# Designing a nanobody against Rof

The target is Rof, a transcriptional antiterminator from Gammaproteobacteria.

Target sequence: MSDGEDYIPVDCGLYSHYELAIMRGWHLQVTWQDPAGLDHIELLRPRDLQTRDHAEYLIAERGDGERIEIRLDRIREAQRREEGS

Starting nanobody, numbered sequentially along the chain: QVQLQESGGGLVQPGGSLRLSCAASGSLFFIIDEGWYRQTPGNQRELVATIDDDGSTEYADSLKGRFTISRENAENTVYLQMNSLKPEDTAIYYCKYGILGRHDGGVDYWGQGTQVTVSS

Modelled complex:
Amino acid sequence: MSDGEDYIPVDCGLYSHYELAIMRGWHLQVTWQDPAGLDHIELLRPRDLQTRDHAEYLIAERGDGERIEIRLDRIREAQRREEGS
Amino acid sequence: QVQLQESGGGLVQPGGSLRLSCAASGSLFFIIDEGWYRQTPGNQRELVATIDDDGSTEYADSLKGRFTISRENAENTVYLQMNSLKPEDTAIYYCKYGILGRHDGGVDYWGQGTQVTVSS
């Protein structure tokens, strides 16, 4: 797996804002591109950030409780949203 | 990529009120602050009010009690309520958004400005 070889870290301010979202229990509307190049827009609850294989990942939950992991450089937009908005 | 739409300016009598609006749209990461500034010909643009992402506000000292900044997060819109307007409040008012970039930290975006005229 060559995951992480083309990863460019996000700005430290943005990383810190993801940490704040986890700490505060925010819901985020996240637009992200999967490895096949398809765009997704999802309302997610961020739970953790992980570094592995030279890349950084947002660990989050979907509305049904399903766990999802998104490499930070594949996130194209992220905005705080209230649940049910 | 980010677009700002300002509205709410115009002509008003002394003692009157106006409410300015500025909506941000486009591809956004987190908005970290919003603000209003104003400018008269021949002068520097001056602070009117700011609000940060946790809701803390700051106002120019001369405007306290007359102007109120607020925001609607679901619509990415910031407001300026201006009460007890005086002729000296006549200016072009600009909104500003500070928005996180993926690789650039915070980036400031400015509106094109809206004229407020208080007749003497």

All structures and binding outcomes here are computed predictions, and none comes from an assay.

## CDR1 and its neighbouring loops

What's the verdict on changing the binder's phenylalanine 29 to leucine?

Stronger predicted binding. Phe29 lies against Rof's Leu14 and the stretch from Ile75 to Ala78. Leucine keeps Leu14, Ile75 and Arg76 and adds backbone hydrogen bonds to Ala78 and Gln79, though the binder's Leu28 loses its bond to Ala78. The smaller side chain may let CDR1 settle along this strand. This design becomes the parent, the best so far, on which the next round builds.

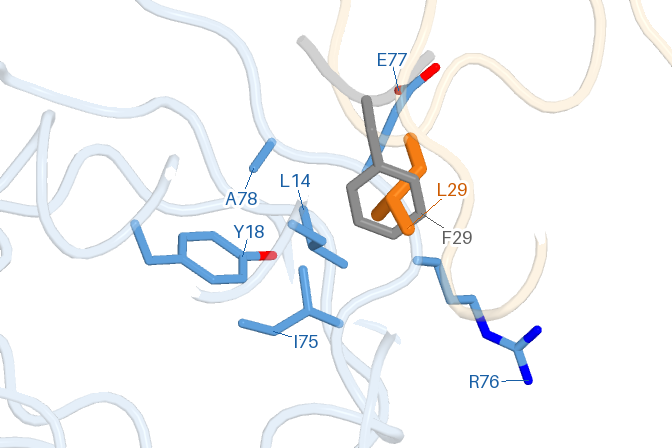
Phenylalanine 29 to leucine near Rof's Leu14 and Ile75 to Ala78, with the old side chain gray, the new one orange and target residues blue. These views use one predicted model apiece and draw its polar contacts as dashes; some don't hold up in repeat predictions, and the text doesn't count them.

Does isoleucine 31 to asparagine leave binding better or worse?

Far worse, by prediction. Ile31 rests against Rof's Gln79 and hydrogen-bonds to it through its own backbone. Asparagine yields no reliable pose, suggesting that the branched, nonpolar side chain helps seat the loop.

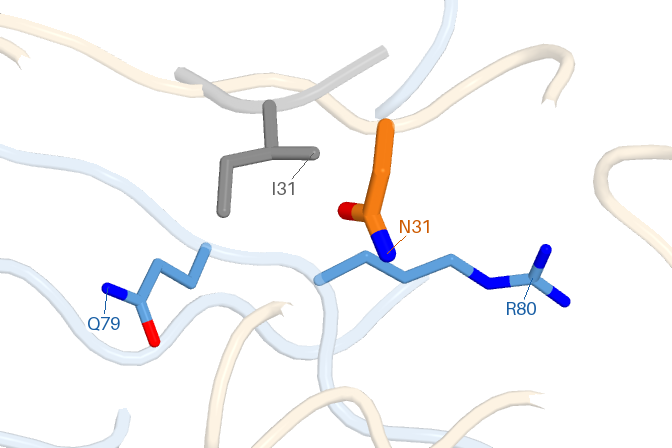
Isoleucine 31 to asparagine, beside Rof's Gln79 and Arg80.

What is the effect of aspartate 53 to threonine, aspartate 54 to glutamine and leucine 100 to tyrosine?

Predicted binding suffers badly. Position 53 loses its hydrogen bond to Rof's His17, and neutral Gln54 trades salt bridges with Arg24 and Arg80 for a hydrogen bond to Arg24 and contact with Trp26. Tyr100 adds Gly13 to leucine's contacts, Leu14 and His17. Losing CDR2's negative charge is a plausible cause, though not an isolated one.

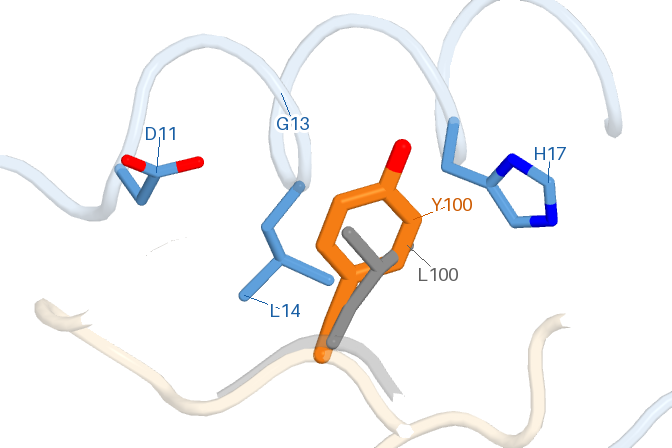
Leucine 100 to tyrosine, with Rof's Asp11, Gly13, Leu14 and His17.

How does phenylalanine 30 to proline rank against the parent?

Far below it in predicted binding, with no dependable pose. Phe30 nestles among Rof's Leu14, His17, Tyr18, Leu28 and Ala78. Proline probably cannot fill this largely hydrophobic pocket, and it constrains the backbone too.

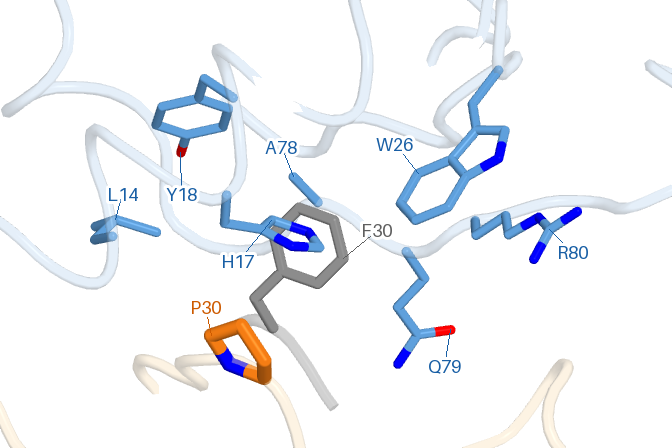
Phenylalanine 30 to proline, near Rof's Leu14, His17, Tyr18 and Ala78.

## CDR3's edge and the pocket beside Tyr18

What's the verdict on histidine 103 to leucine?

No real change in predicted binding, so the parent stays. His103 touches Rof's Ile8 and hydrogen-bonds to the backbone of Pro9, whereas leucine only grazes this loop. The binder's Gly105 gains a bond to Asp11, which may compensate.

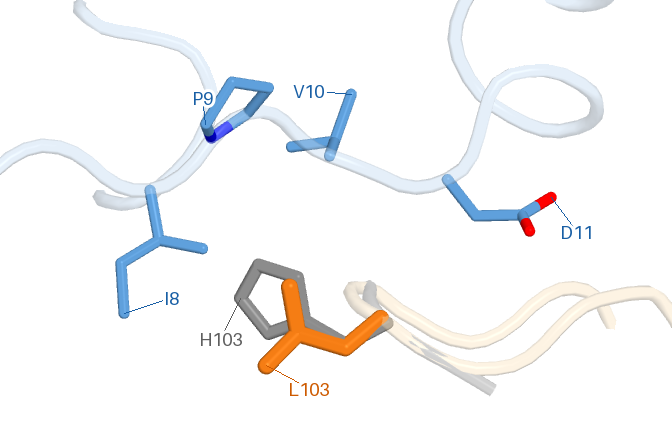
Histidine 103 to leucine, along Rof's Ile8 to Asp11.

Is binding better or worse with leucine 28 to tyrosine and phenylalanine 30 to asparagine?

It is predicted to be much worse, and no convincing pose emerges. The binder's Leu28 normally meets Rof's Glu77 and Gln79. Small, polar asparagine seems ill suited to Phe30's pocket, but either change could be responsible.

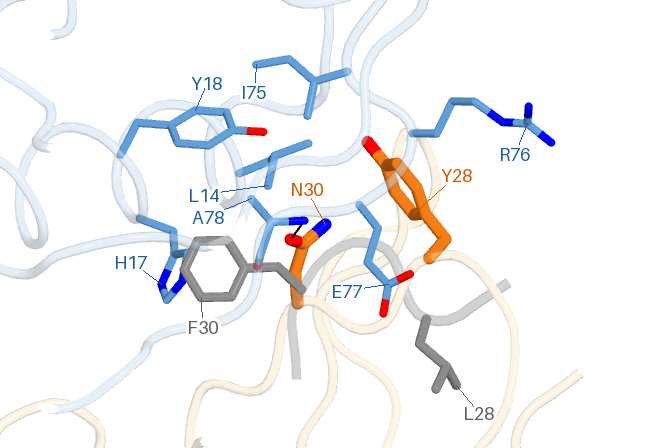
Leucine 28 to tyrosine and phenylalanine 30 to asparagine, near Rof's Leu14, Tyr18 and Glu77.

What does phenylalanine 30 to leucine do?

Predicted binding falls sharply, again without a trustworthy pose. Leucine is nonpolar too, so hydrophobicity alone appears insufficient. The pocket beside Rof's His17 and Tyr18 probably needs the ring's size and flat shape.

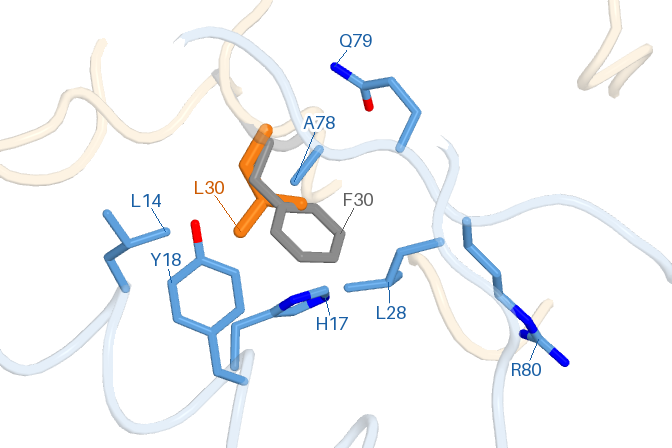
Phenylalanine 30 to leucine, among Rof's Leu14, His17, Tyr18 and Leu28.

## The periphery and the loops facing Glu77 and His17

Where do glutamate 34 to methionine, glutamate 58 to asparagine and glycine 101 to serine rank together?

Above the parent in predicted binding, and all three are carried forward. Positions 34 and 58 have no lasting contact with Rof before or after, and 101 only brushes Asp11 and Leu14. The backbone bond to Rof's Ala78 shifts from the binder's Leu29 back to its Leu28. The contacts do not explain the gain.

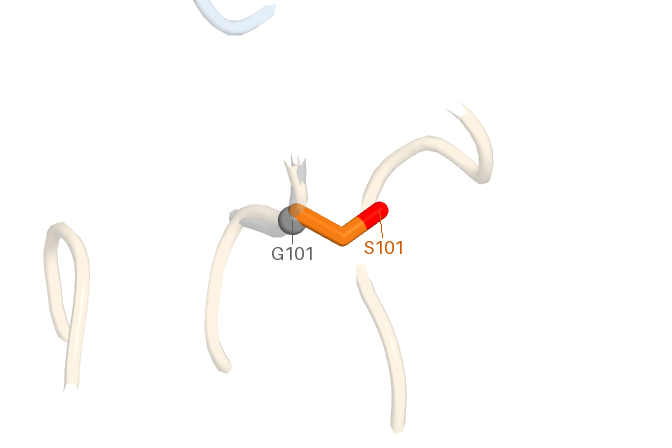
Glycine 101 to serine, with no target residue close enough to draw.

What's the verdict on serine 27 to asparagine with leucine 28 to tyrosine?

Much weaker predicted binding, with no settled pose. Ser27 only skims Rof's Arg76 and Glu77, while the binder's Leu28 makes backbone bonds to Ala78 and Gln79. Larger side chains may disturb that alignment.

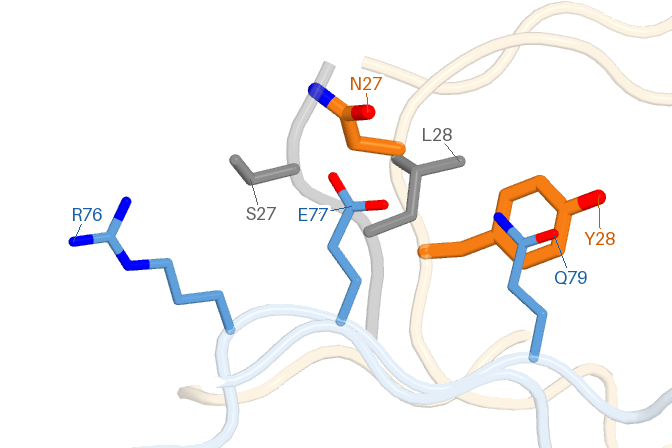
Serine 27 to asparagine and leucine 28 to tyrosine, beside Rof's Arg76, Glu77 and Gln79.

On this parent, is phenylalanine 30 to proline better or worse?

Far worse in prediction, and the pose is again uncertain. The ring fills the same Rof pocket as before, and the changes elsewhere evidently cannot cover for its loss.

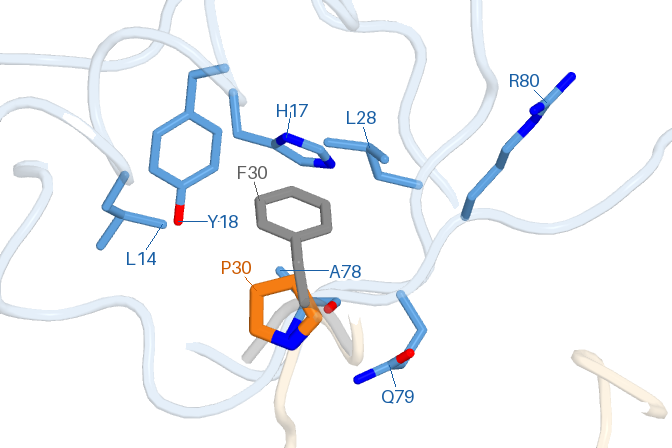
Phenylalanine 30 to proline, laid onto the earlier design's pose near Rof's Leu14, His17 and Tyr18.

What is the effect of aspartate 53 to glutamate with arginine 102 to lysine?

Predicted binding improves, making this the new parent. Asp53 hardly reaches Rof's His17, while the longer glutamate hydrogen-bonds to it and lies against Trp26. Lys102 keeps arginine's backbone pairing with Asp11 and contact with Asp73, but bonds to the backbone of Asp73 instead of Ile75. The binder's Ile32 also gains contact with His17, and Asp54 a salt bridge with Arg80. Extra reach may help, though the changes share the credit.

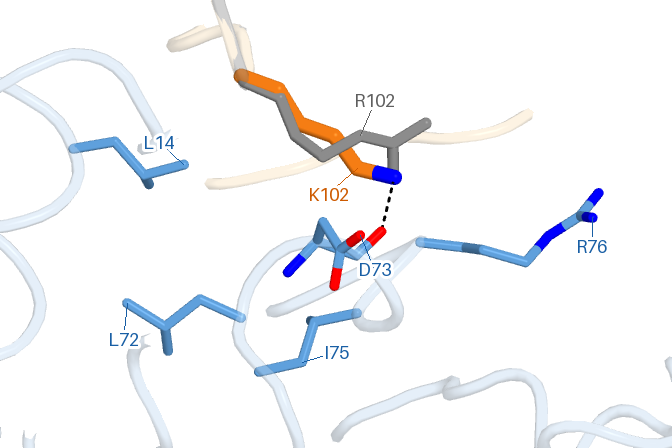
Arginine 102 to lysine, near Rof's Asp73, Ile75 and Arg76.

## CDR1 along the Arg76 to Arg80 strand

How does serine 27 to aspartate with leucine 29 to asparagine rank?

Far below the parent in predicted binding. Asn29 exchanges leucine's contact with Rof's Glu77 for backbone bonds to Arg76 and Ala78, and the binder's Leu28 loses its Ala78 bond. Asp27 scarcely touches Rof, but an acid near Glu77 may be unwelcome.

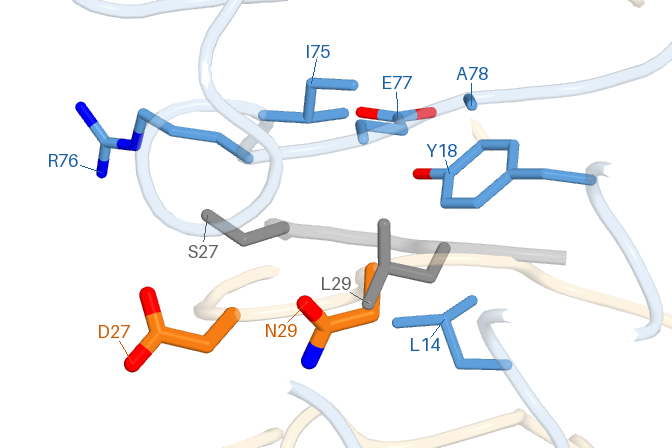
Serine 27 to aspartate and leucine 29 to asparagine, near Rof's Ile75 to Ala78.

What's the verdict on glycine 26 to aspartate with leucine 29 to isoleucine?

Much weaker binding is expected. Position 26 loses its faint contact with Rof's Glu77. Ile29 moves from Glu77 to Leu14, bonds to Gln79 and takes over the Ala78 backbone bond from the binder's Leu28. These contacts look reasonable and leave the drop unexplained.

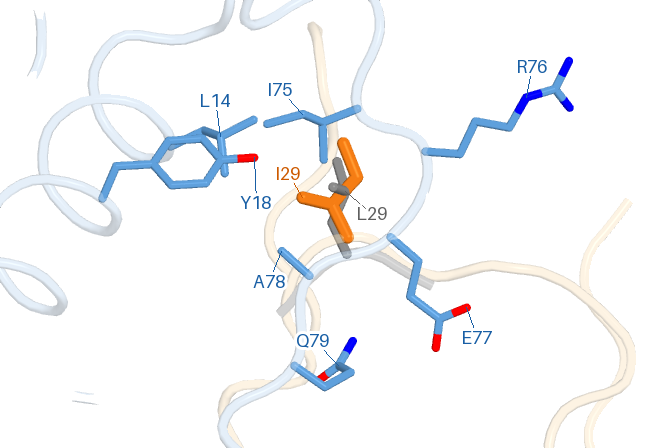
Leucine 29 to isoleucine, with Rof's Leu14, Ala78 and Gln79.

Do phenylalanine 30 to serine, aspartate 54 to tyrosine and histidine 103 to tyrosine leave binding better or worse?

Far worse, by prediction, with no credible pose. The round removes the pocket-filling ring, the acid paired with Rof's Arg80 and the histidine bonded to Pro9. Earlier rounds suggest that losing Phe30 could suffice.

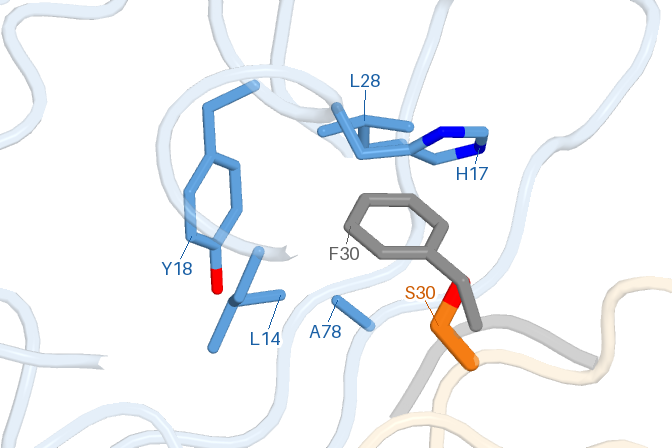
Phenylalanine 30 to serine, laid onto the earlier design's pose among Rof's Leu14, His17 and Tyr18.

What does glycine 26 to glutamate do alone?

Predicted binding suffers greatly. Gly26 grazes Rof's Glu77, glutamate finds no steady partner, and the binder's Leu28 loses its Ala78 bond. Charge repulsion or lost glycine flexibility would fit both this result and the one with aspartate.

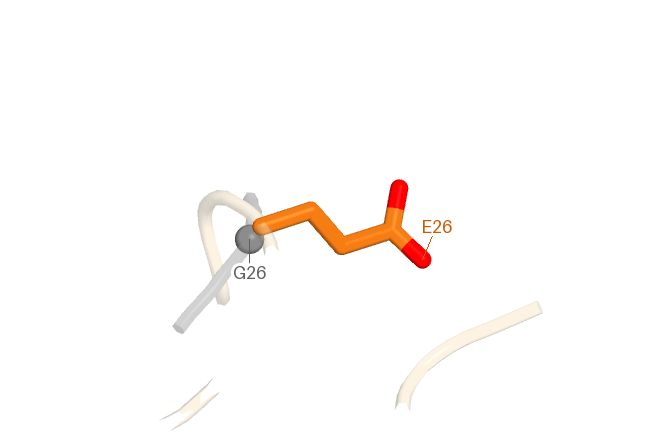
Glycine 26 to glutamate, with no target residue near enough to show.

## Around the Leu14 and His17 helix

Where does glutamate 53 to aspartate with serine 101 to threonine rank?

Below the parent in predicted binding. The shorter acid loses the hydrogen bond to Rof's His17 and the contact with Trp26, while Thr101, like serine, only brushes Asp11 and Leu14. This supports the value of reach at 53 without isolating it.

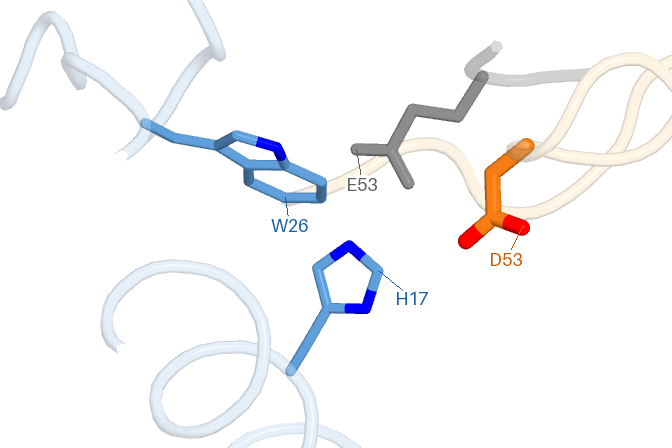
Glutamate 53 to aspartate, beside Rof's His17 and Trp26.

What's the verdict on isoleucine 99 to threonine?

Much weaker predicted binding, with no reliable pose. Ile99 has no steady contact with Rof, so contacts offer no explanation. It may support the shape of CDR3 from within.

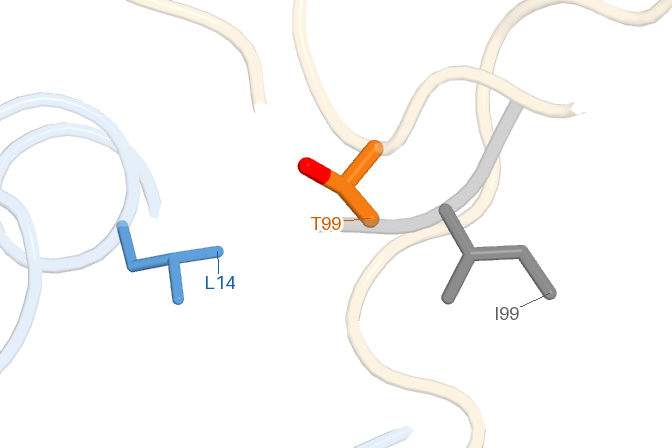
Isoleucine 99 to threonine, with Rof's Leu14.

Is binding better or worse with serine 27 to alanine, leucine 28 to tyrosine and glutamate 53 to valine?

Far worse, as modelled. Ala27 gains contact with Rof's Glu77, and Tyr28 keeps the Ala78 bond while engaging Gln79. Val53, however, touches Trp26 but loses His17, and the binder's Asp54 loses its salt bridge with Arg80. Those CDR2 losses may outweigh the gains.

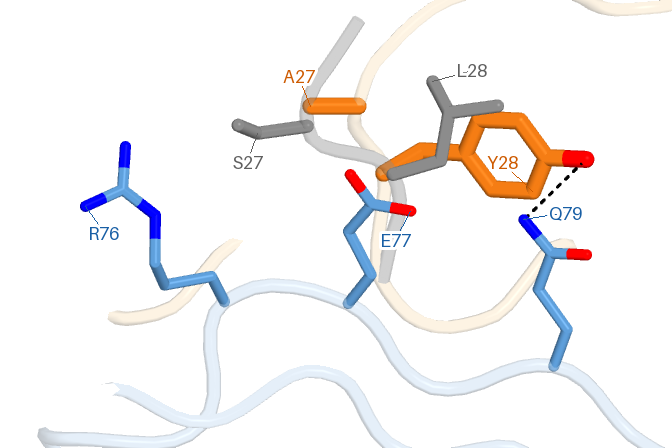
Serine 27 to alanine and leucine 28 to tyrosine, near Rof's Arg76, Glu77 and Gln79.

What is the effect of leucine 100 to isoleucine with serine 101 to glycine?

Predicted binding drops steeply. Ile100 still meets Rof's Leu14 and His17, position 101 stays marginal, and the Ala78 bond passes from the binder's Leu28 to Leu29. The contacts explain little, though altered branching or a looser loop might matter.

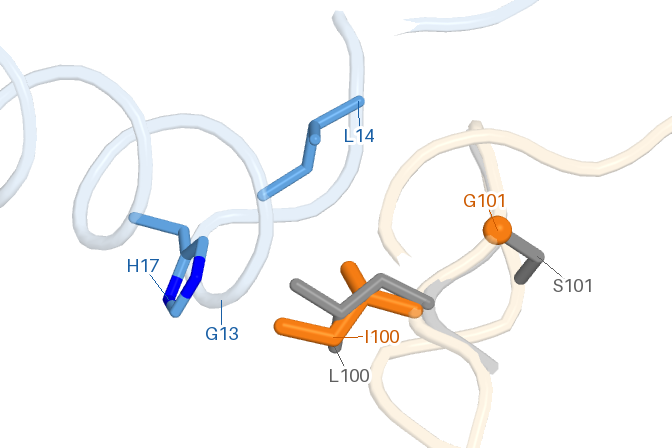
Leucine 100 to isoleucine and serine 101 to glycine, near Rof's Gly13, Leu14 and His17.

## The whole interface

The best design overall carries Leu29, Met34, Glu53, Asn58, Ser101 and Lys102. It is predicted to bind far better than the starting nanobody, with moderate confidence in the modelled interface.

Final sequence: QVQLQESGGGLVQPGGSLRLSCAASGSLLFIIDMGWYRQTPGNQRELVATIDEDGSTNYADSLKGRFTISRENAENTVYLQMNSLKPEDTAIYYCKYGILSKHDGGVDYWGQGTQVTVSS

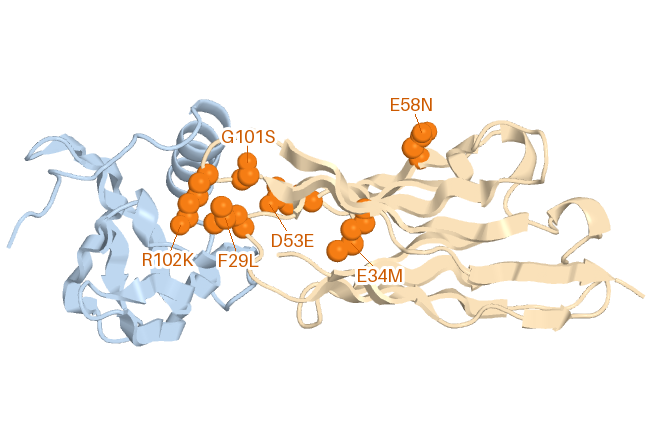
The final complex, with Rof pale blue, the binder pale orange and side chains that differ from the start as orange spheres.

The predictions favor a binder anchored by Phe30 in the pocket formed by Rof's Leu14, His17, Tyr18, Leu28 and Ala78. Around that ring they favor leucine at 29, nonpolar Ile31 and a CDR1 backbone paired with Ala78. In CDR2 they favor acids, with Glu53 reaching Rof's His17 and Trp26 and Asp54 pairing with Arg80. In CDR3 they favor keeping Ile99, Leu100 against the helix and a basic residue at 102 beside Rof's Asp73, while position 103 tolerates leucine.

They argue against smaller residues at 30, acids at 26 and small polar residues at 31 or 99. Tyrosine at 28 and neutral residues at 53 or 54 also look best avoided, although these appear only alongside other changes.